Q: Which surface of the target, the cell division protein ZapA from Betaproteobacteria, does this minibinder cover?

The target sequence is: MAGAVKQIDFKVMGREFRVACPENEERALLEAVAYVDQRMVEMRDKSKVIGLERIAIMTALAIANDYLHAKVPGGFDVAEIRRRIISMQTSIDAAMAEQEKLF

The starting binder is: MSSAEAEEAELSRRAEKMLKKLKKLAKKFAREVNELRRILRRAIRGSPEPDRIIRRGAFRELLEALEYAYRAWTRRLRRAIRRIERALRRLRRR

Modelled complex:
Amino acid sequence: MAGAVKQIDFKVMGREFRVACPENEERALLEAVAYVDQRMVEMRDKSKVIGLERIAIMTALAIANDYLHAKVPGGFDVAEIRRRIISMQTSIDAAMAEQEKLF
Amino acid sequence: MSSAEAEEAELSRRAEKMLKKLKKLAKKFAREVNELRRILRRAIRGSPEPDRIIRRGAFRELLEALEYAYRAWTRRLRRAIRRIERALRRLRRR
């Protein structure tokens, strides 16, 4: 880590938070904050659910679902790309085991 | 040719075959990694809509995992290739 850690203040749903964050990750953190805040507002407005804790949990579940089902152009999703990476790993493991038989 | 010489010739043939296989595998992986890298980089540079932030995060993590794995694969393949090349040189110096 090249950057110093700093304290970043932000708001979500009107509540204040402070977190420690490497300086080079501050922009990404604030982008995530804005996104989570937006999704929680949407969940509150869409849902009959009362209470920030329940709204936060439901929002986290929605975000996780979007993450798990993310798609790239061309119809591939995250799971397919992971499968291709694992397949390549399996191929090299098999090749290394076969190569060891020479020695 | 003696029995020992026949055994060394057979080992040399198998080593050369394995060397070709490993070099082909390295080229295949380089092509596939380049394709996936291009796909993921394009997806990361997509529209900045709010829903795309999560997709960009997922794609970034996959790209990092791909690059880490490719570096590890390349190290393993290079090491194996060098080991076989050294073995072939020793067999040819008899």

A: Its two helices lie along ZapA's C-terminal stretch, from Val78 to Phe103, and reach a neighboring patch around Tyr35, Tyr67 and Val72. The surface is largely hydrophobic, with charged residues interspersed. All structures and binding effects here come from computation, with no laboratory measurement behind them.

Q: Each mutant is built on the working design, the best so far, and compared with it. What do the binder replacements Leu25→Phe, Ala43→Gly, Arg55→Met and Arg76→Trp do?

A: They are expected to reduce affinity sharply. No reliable complex emerges, so only the old contacts offer clues. Arg76 pairs with ZapA's Asp93, which tryptophan cannot do, and glycine removes the methyl group resting on ZapA's Val72. Either loss might contribute.

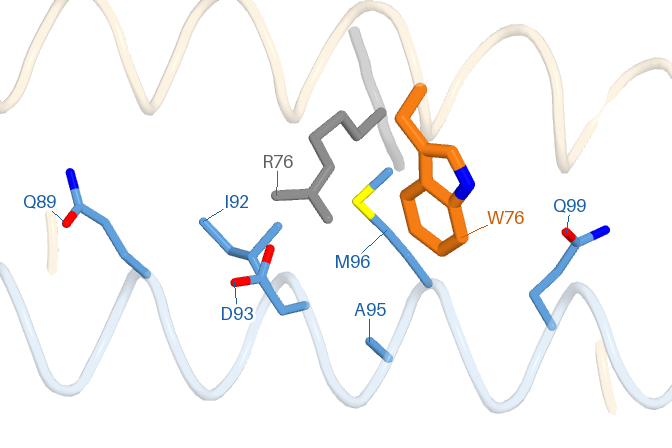
Arg76→Trp near ZapA's Ile92, Asp93 and Met96, with the old side chain gray, the new one orange and target residues blue. Dashes in these pictures mark polar contacts in a single prediction; the description keeps to bonds found in a majority of the models.

Q: What about Val33→Ala, Glu35→Ile, Leu40→Tyr and Arg83→His?

A: The calculation strongly disfavors them and cannot place the binder with confidence. Glu35 and Arg83 form salt bridges with the target's Arg84 and Glu100. Isoleucine has no charge, and histidine is shorter and mostly neutral, so both pairings are probably forfeited.

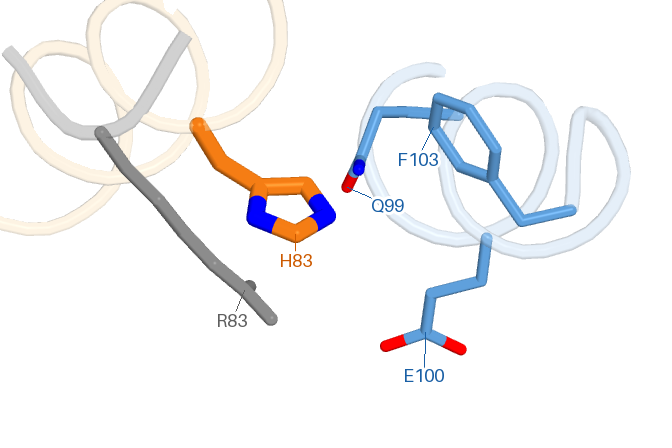
Arg83→His beside ZapA's Gln99, Glu100 and Phe103.

Q: Suppose the mutant carries Leu36→Phe, Leu62→Ile and Arg83→Ile.

A: Predicted affinity decreases steeply, and the binding mode becomes uncertain. Leu36 lies against ZapA's Arg84, and Leu62 against its Val78, Ile81 and Arg82. A ring or a differently branched chain may fit poorly there, while isoleucine at 83 cannot pair with the target's Glu100.

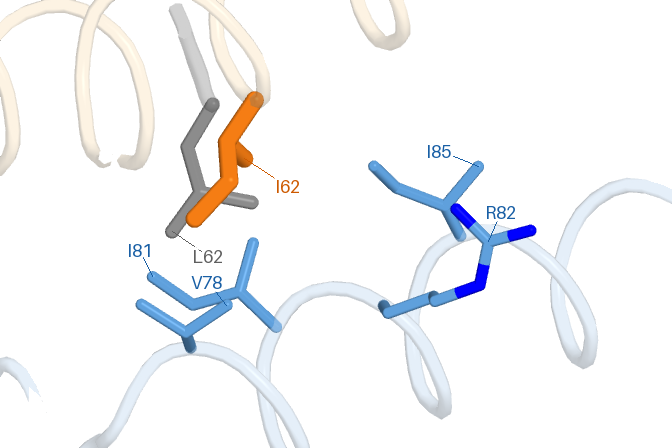
Leu62→Ile among ZapA's Val78, Ile81, Arg82 and Ile85.

Q: How do Ala15→Ile, Glu32→Tyr and Ala58→Ile fare?

A: This mutant is predicted to be very damaging, with no trustworthy arrangement of the chains. Tyrosine gives up Glu32's salt bridge to ZapA's Arg84. The alanines sit near the target's Leu102 and Tyr67, respectively, and isoleucine could crowd either spot.

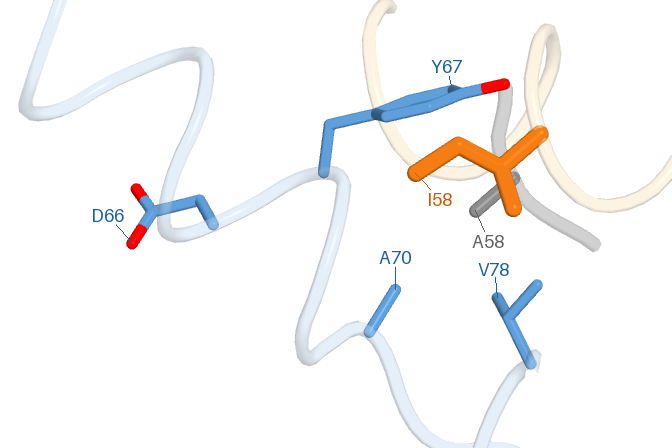
Ala58→Ile near ZapA's Asp66, Tyr67, Ala70 and Val78.

Q: And Met18→Leu with Gly57→Lys?

A: The pair is computed to be unfavorable. Leu18 keeps methionine's contacts with ZapA's Glu98, Gln99 and Leu102, and Lys57 only grazes its Tyr67. Elsewhere, binder Phe29 loses the target's Ser91, and binder Ile84 loses Gln99 and Leu102. Looser packing may be responsible, though the local contacts do not explain it.

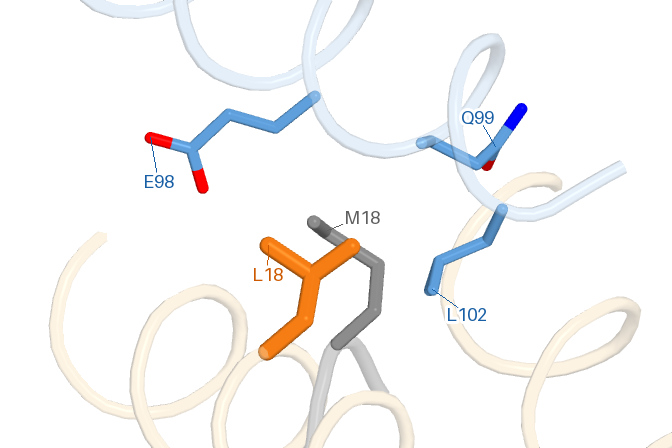
Met18→Leu against ZapA's Glu98, Gln99 and Leu102.

Q: What follows from Met18→Tyr, Arg55→Tyr and Arg83→Leu?

A: A large reduction in affinity is expected, and the model offers no dependable complex. Rigid rings replace flexible chains that lie against ZapA's Leu102 and Ala70. Leucine also cannot reproduce Arg83's hydrogen bond to the target's Gln99 or its bridge to Glu100. The effects cannot be separated.

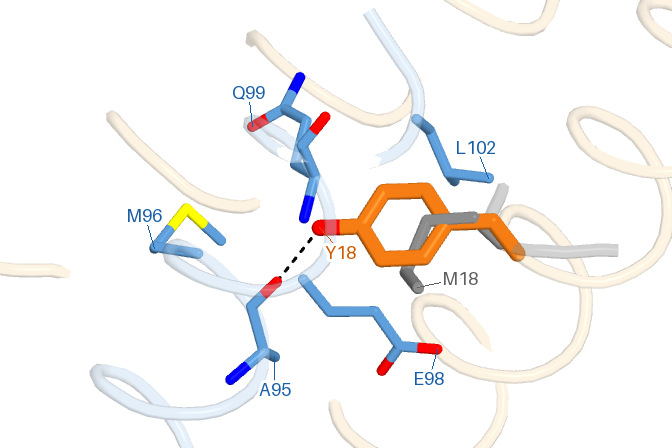
Met18→Tyr near ZapA's Glu98, Gln99 and Leu102.

Q: Consider Pro50→Ala, Gly57→Ile, Phe59→Leu and Trp73→Leu.

A: Predicted affinity decreases. Phe59 spans ZapA's Ala70, Lys71, Val72 and Val78, whereas leucine reaches only Val72. Leu73 retains the target's Gln89 and Ile92 but loses Ile85, Met88 and the hydrogen bond to Gln89. Ala50 and Ile57 make no lasting contact. The smaller leucines probably leave hydrophobic surface uncovered.

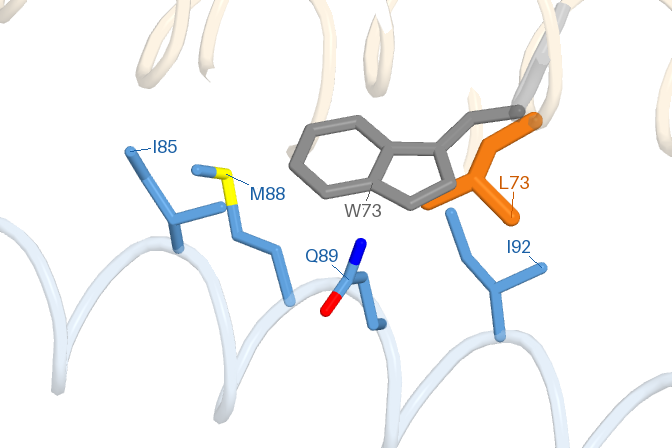
Trp73→Leu beside ZapA's Ile85, Met88, Gln89 and Ile92.

Q: What is the result of Glu35→Ala, Phe59→Arg and Arg83→Ala?

A: These are computed to be highly unfavorable, leaving the binder's position unresolved. The alanines remove the charges that pair with ZapA's Arg84 and Glu100. Arginine at 59 would bring a positive charge among the target's valines and near its Lys71, plausibly a poor match.

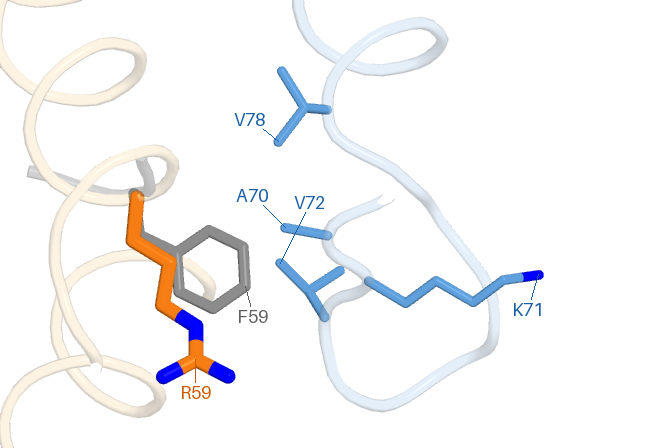
Phe59→Arg, overlaid on the earlier design's pose, with ZapA's Ala70, Lys71, Val72 and Val78.

Q: How about Leu22→Phe, Gly57→Lys and Glu61→Asp?

A: Together they are expected to enhance affinity, and this mutant becomes the working design. Leu22 only skims ZapA's Ala95, Met96 and Gln99, while the larger phenylalanine settles against them. Asp61 preserves the hydrogen bond to the target's Tyr67, which Lys57 again just brushes. Filling space at 22 is a plausible explanation, though unisolated, and it comes with binder Met18 losing the target's Gln99 and Leu102.

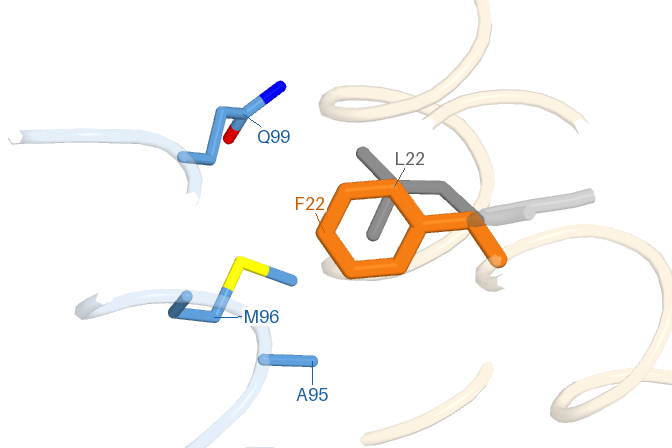
Leu22→Phe beside ZapA's Ala95, Met96 and Gln99.

Q: What happens with Phe29→Tyr, Ala43→Glu, Arg76→Met and Ala80→His?

A: The predicted damage is severe, and no credible docking remains. Tyrosine adds a hydroxyl near ZapA's Met88 and Ile92, glutamate brings charge to its Val72, and methionine cannot bridge to its Asp93. Histidine may also be too large where Ala80 meets the target's Met96.

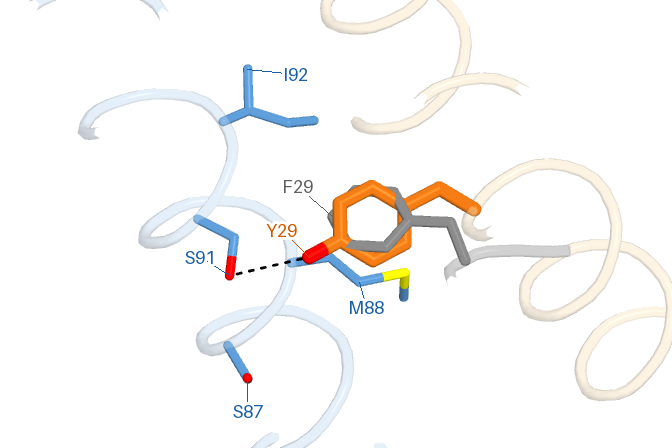
Phe29→Tyr near ZapA's Met88, Ser91 and Ile92.

Q: Take Pro48→Arg, Arg52→Asp, Ile54→Val and Ala80→Gly.

A: The calculation favors this mutant, and all four replacements enter the working design. Val54 covers the same ZapA residues as isoleucine: Tyr35, Ile63, Asp66 and Tyr67. Gly80 loses the target's Met96 but keeps a backbone hydrogen bond to Gln99. Positions 48 and 52 make no steady contact. Binder Arg42 now meets ZapA's Pro73, and Arg55 trades a salt bridge with Asp66 for a hydrogen bond to Lys71's backbone. These shifts do not clearly explain the gain.

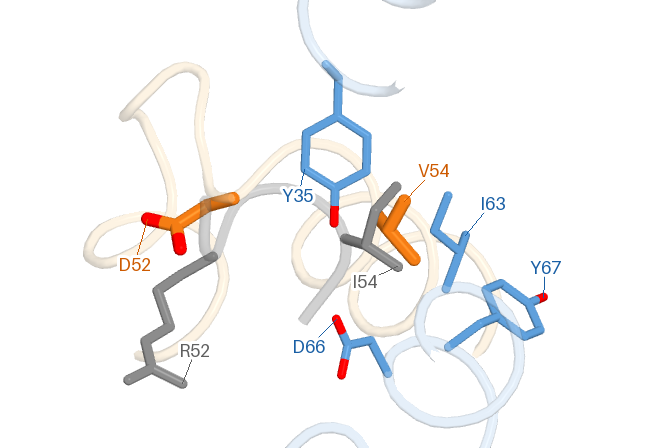
Ile54→Val and Arg52→Asp, with ZapA's Tyr35, Ile63, Asp66 and Tyr67.

Q: What do Leu36→Lys, Arg42→Ile, Ala58→Leu and Phe59→Leu bring?

A: Predicted affinity decreases greatly. Lys36 puts a positive charge near ZapA's Arg84, and binder Glu35 loses its bridge to that arginine. Ile42 lets go of the target's Pro73, and Leu59 again holds only Val72. Leu58 gains the target's Val78, but repulsion and lost packing probably outweigh that.

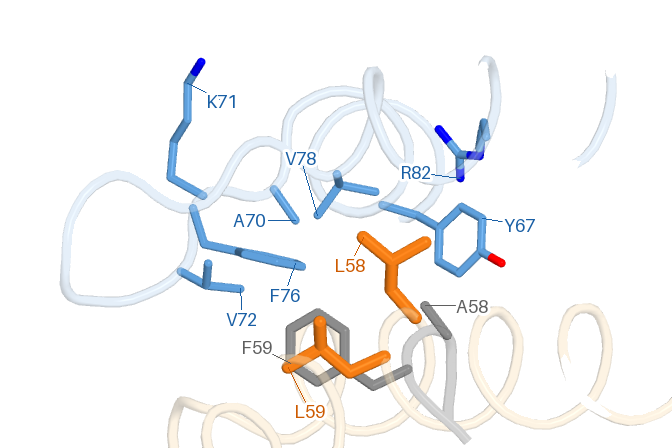
Phe59→Leu and Ala58→Leu near ZapA's Tyr67, Ala70, Val72 and Val78.

Q: And Leu11→Tyr with Ala65→Glu?

A: They are predicted to be tolerated, with no clear change, so the working design stays. Tyr11 keeps leucine's contact with ZapA's Leu102 and adds a hydrogen bond to its backbone. Glu65 pairs with the target's Arg82 and touches Ile85. Meanwhile, binder Val33 and Arg42 lose the target's Met88 and Pro73, perhaps offsetting those additions.

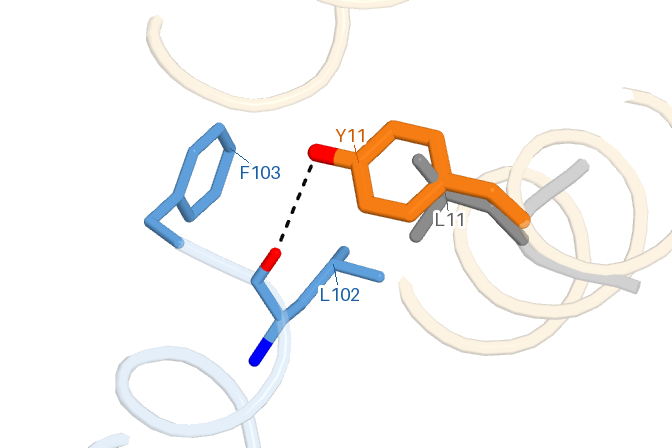
Leu11→Tyr beside ZapA's Leu102 and Phe103.

Q: What if Ala65→Glu is combined with Leu62→Thr?

A: This combination is predicted to be advantageous and becomes the working design. Thr62 still touches ZapA's Val78 and Ile81, and its hydroxyl can account for a new hydrogen bond to Arg82, which also pairs with Glu65. Glu65 brings no net gain alongside Tyr11, so threonine, or the two polar groups together, may matter. The gain comes despite binder Glu35 losing its bridge to the target's Arg84.

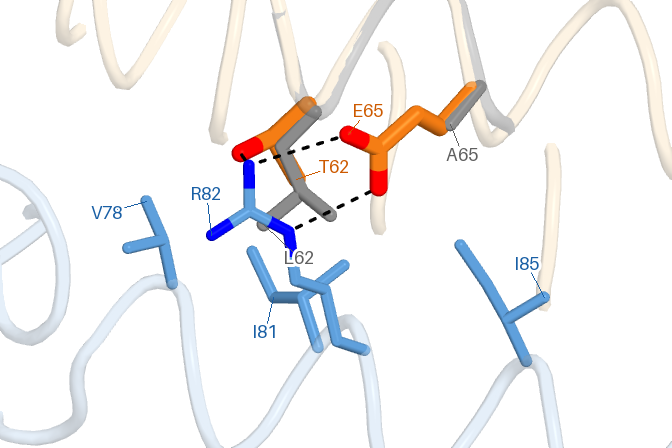
Leu62→Thr and Ala65→Glu with ZapA's Val78, Ile81, Arg82 and Ile85.

Q: How does Ala43→Leu with Arg76→Leu compare?

A: It is disfavored by the calculation. Leu76 loses the salt bridge to ZapA's Asp93 and makes only slight contact with Ile92 and Met96. Leu43 adds the target's Pro73 to its Val72 contact, but binder Ile39 loses Val72 and Phe76, and Arg42 loses Pro73. Crowding at this loop and the missing charge pair could both contribute.

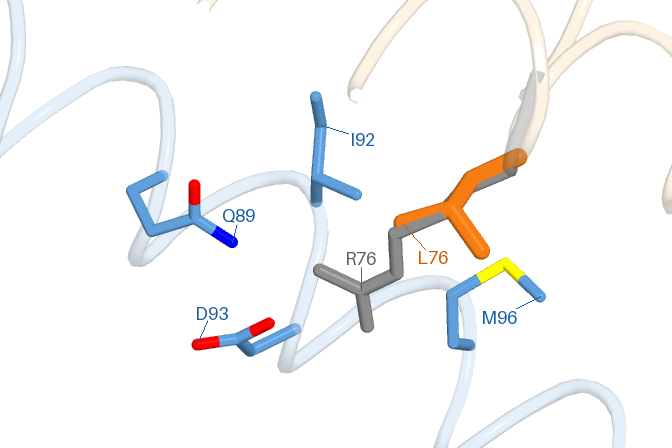
Arg76→Leu near ZapA's Ile92, Asp93 and Met96.

Q: What about Leu11→Tyr with Ala15→Leu?

A: Predicted affinity is essentially unchanged, and neither replacement is kept. Tyr11 again bonds to the backbone of ZapA's Leu102. Leu15 lies against that leucine and Phe103, where alanine hardly reaches, and binder Met18 regains Leu102. Extra contact at the target's tip seems to add little.

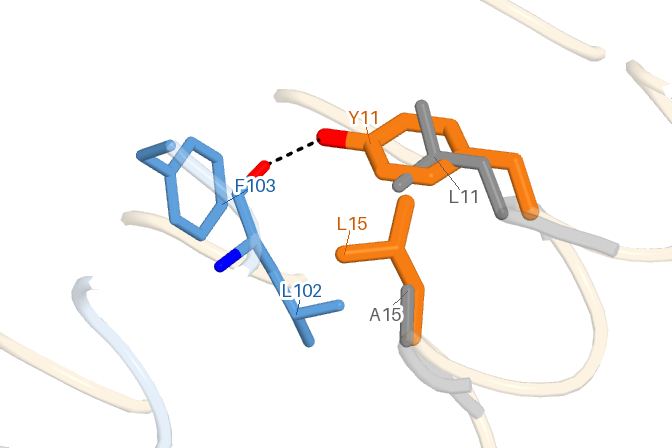
Leu11→Tyr and Ala15→Leu with ZapA's Leu102 and Phe103.

Q: Which design is best overall?

A: The working design carrying Leu22→Phe, Pro48→Arg, Arg52→Asp, Ile54→Val, Gly57→Lys, Glu61→Asp, Leu62→Thr, Ala65→Glu and Ala80→Gly. Its predicted affinity is far higher than the starting binder's, and its interface is modelled confidently.

Its sequence is: MSSAEAEEAELSRRAEKMLKKFKKLAKKFAREVNELRRILRRAIRGSREPDDIVRRKAFRDTLEELEYAYRAWTRRLRRGIRRIERALRRLRRR

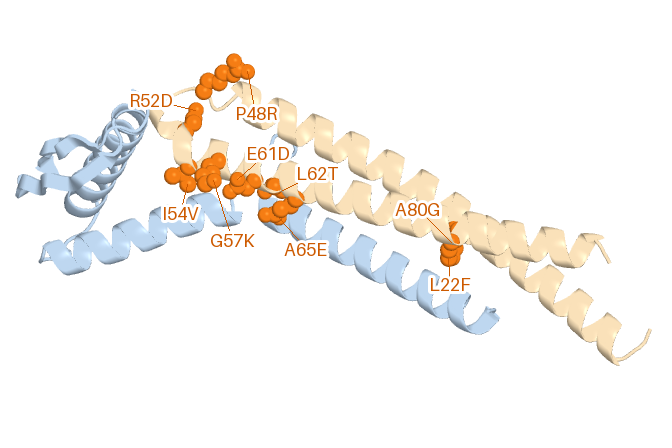
The final complex, with ZapA pale blue, the binder pale orange and side chains that differ from the start as orange spheres.

Q: So what does this target want from a binder?

A: The predictions favor broad hydrophobic cover. Binder Phe22, Phe29 and Trp73 set aromatic rings along ZapA's helix from Ile85 to Gln99, and Phe59 covers the patch around its Val72. Binder Leu36, Ile39, Leu40 and Val54 supply aliphatic packing, while small residues appear to suit 43, 58 and 80.

They also favor matched polar partners: binder Asp61 for ZapA's Tyr67, Thr62 and Glu65 for its Arg82, Arg76 for its Asp93, and Arg83 for its Glu100. The calculation disfavors mutants that shrink the rings at 59 or 73, replace the arginines at 76 or 83, or put positive charge at 36. Because replacements come in groups, each of these preferences remains an inference.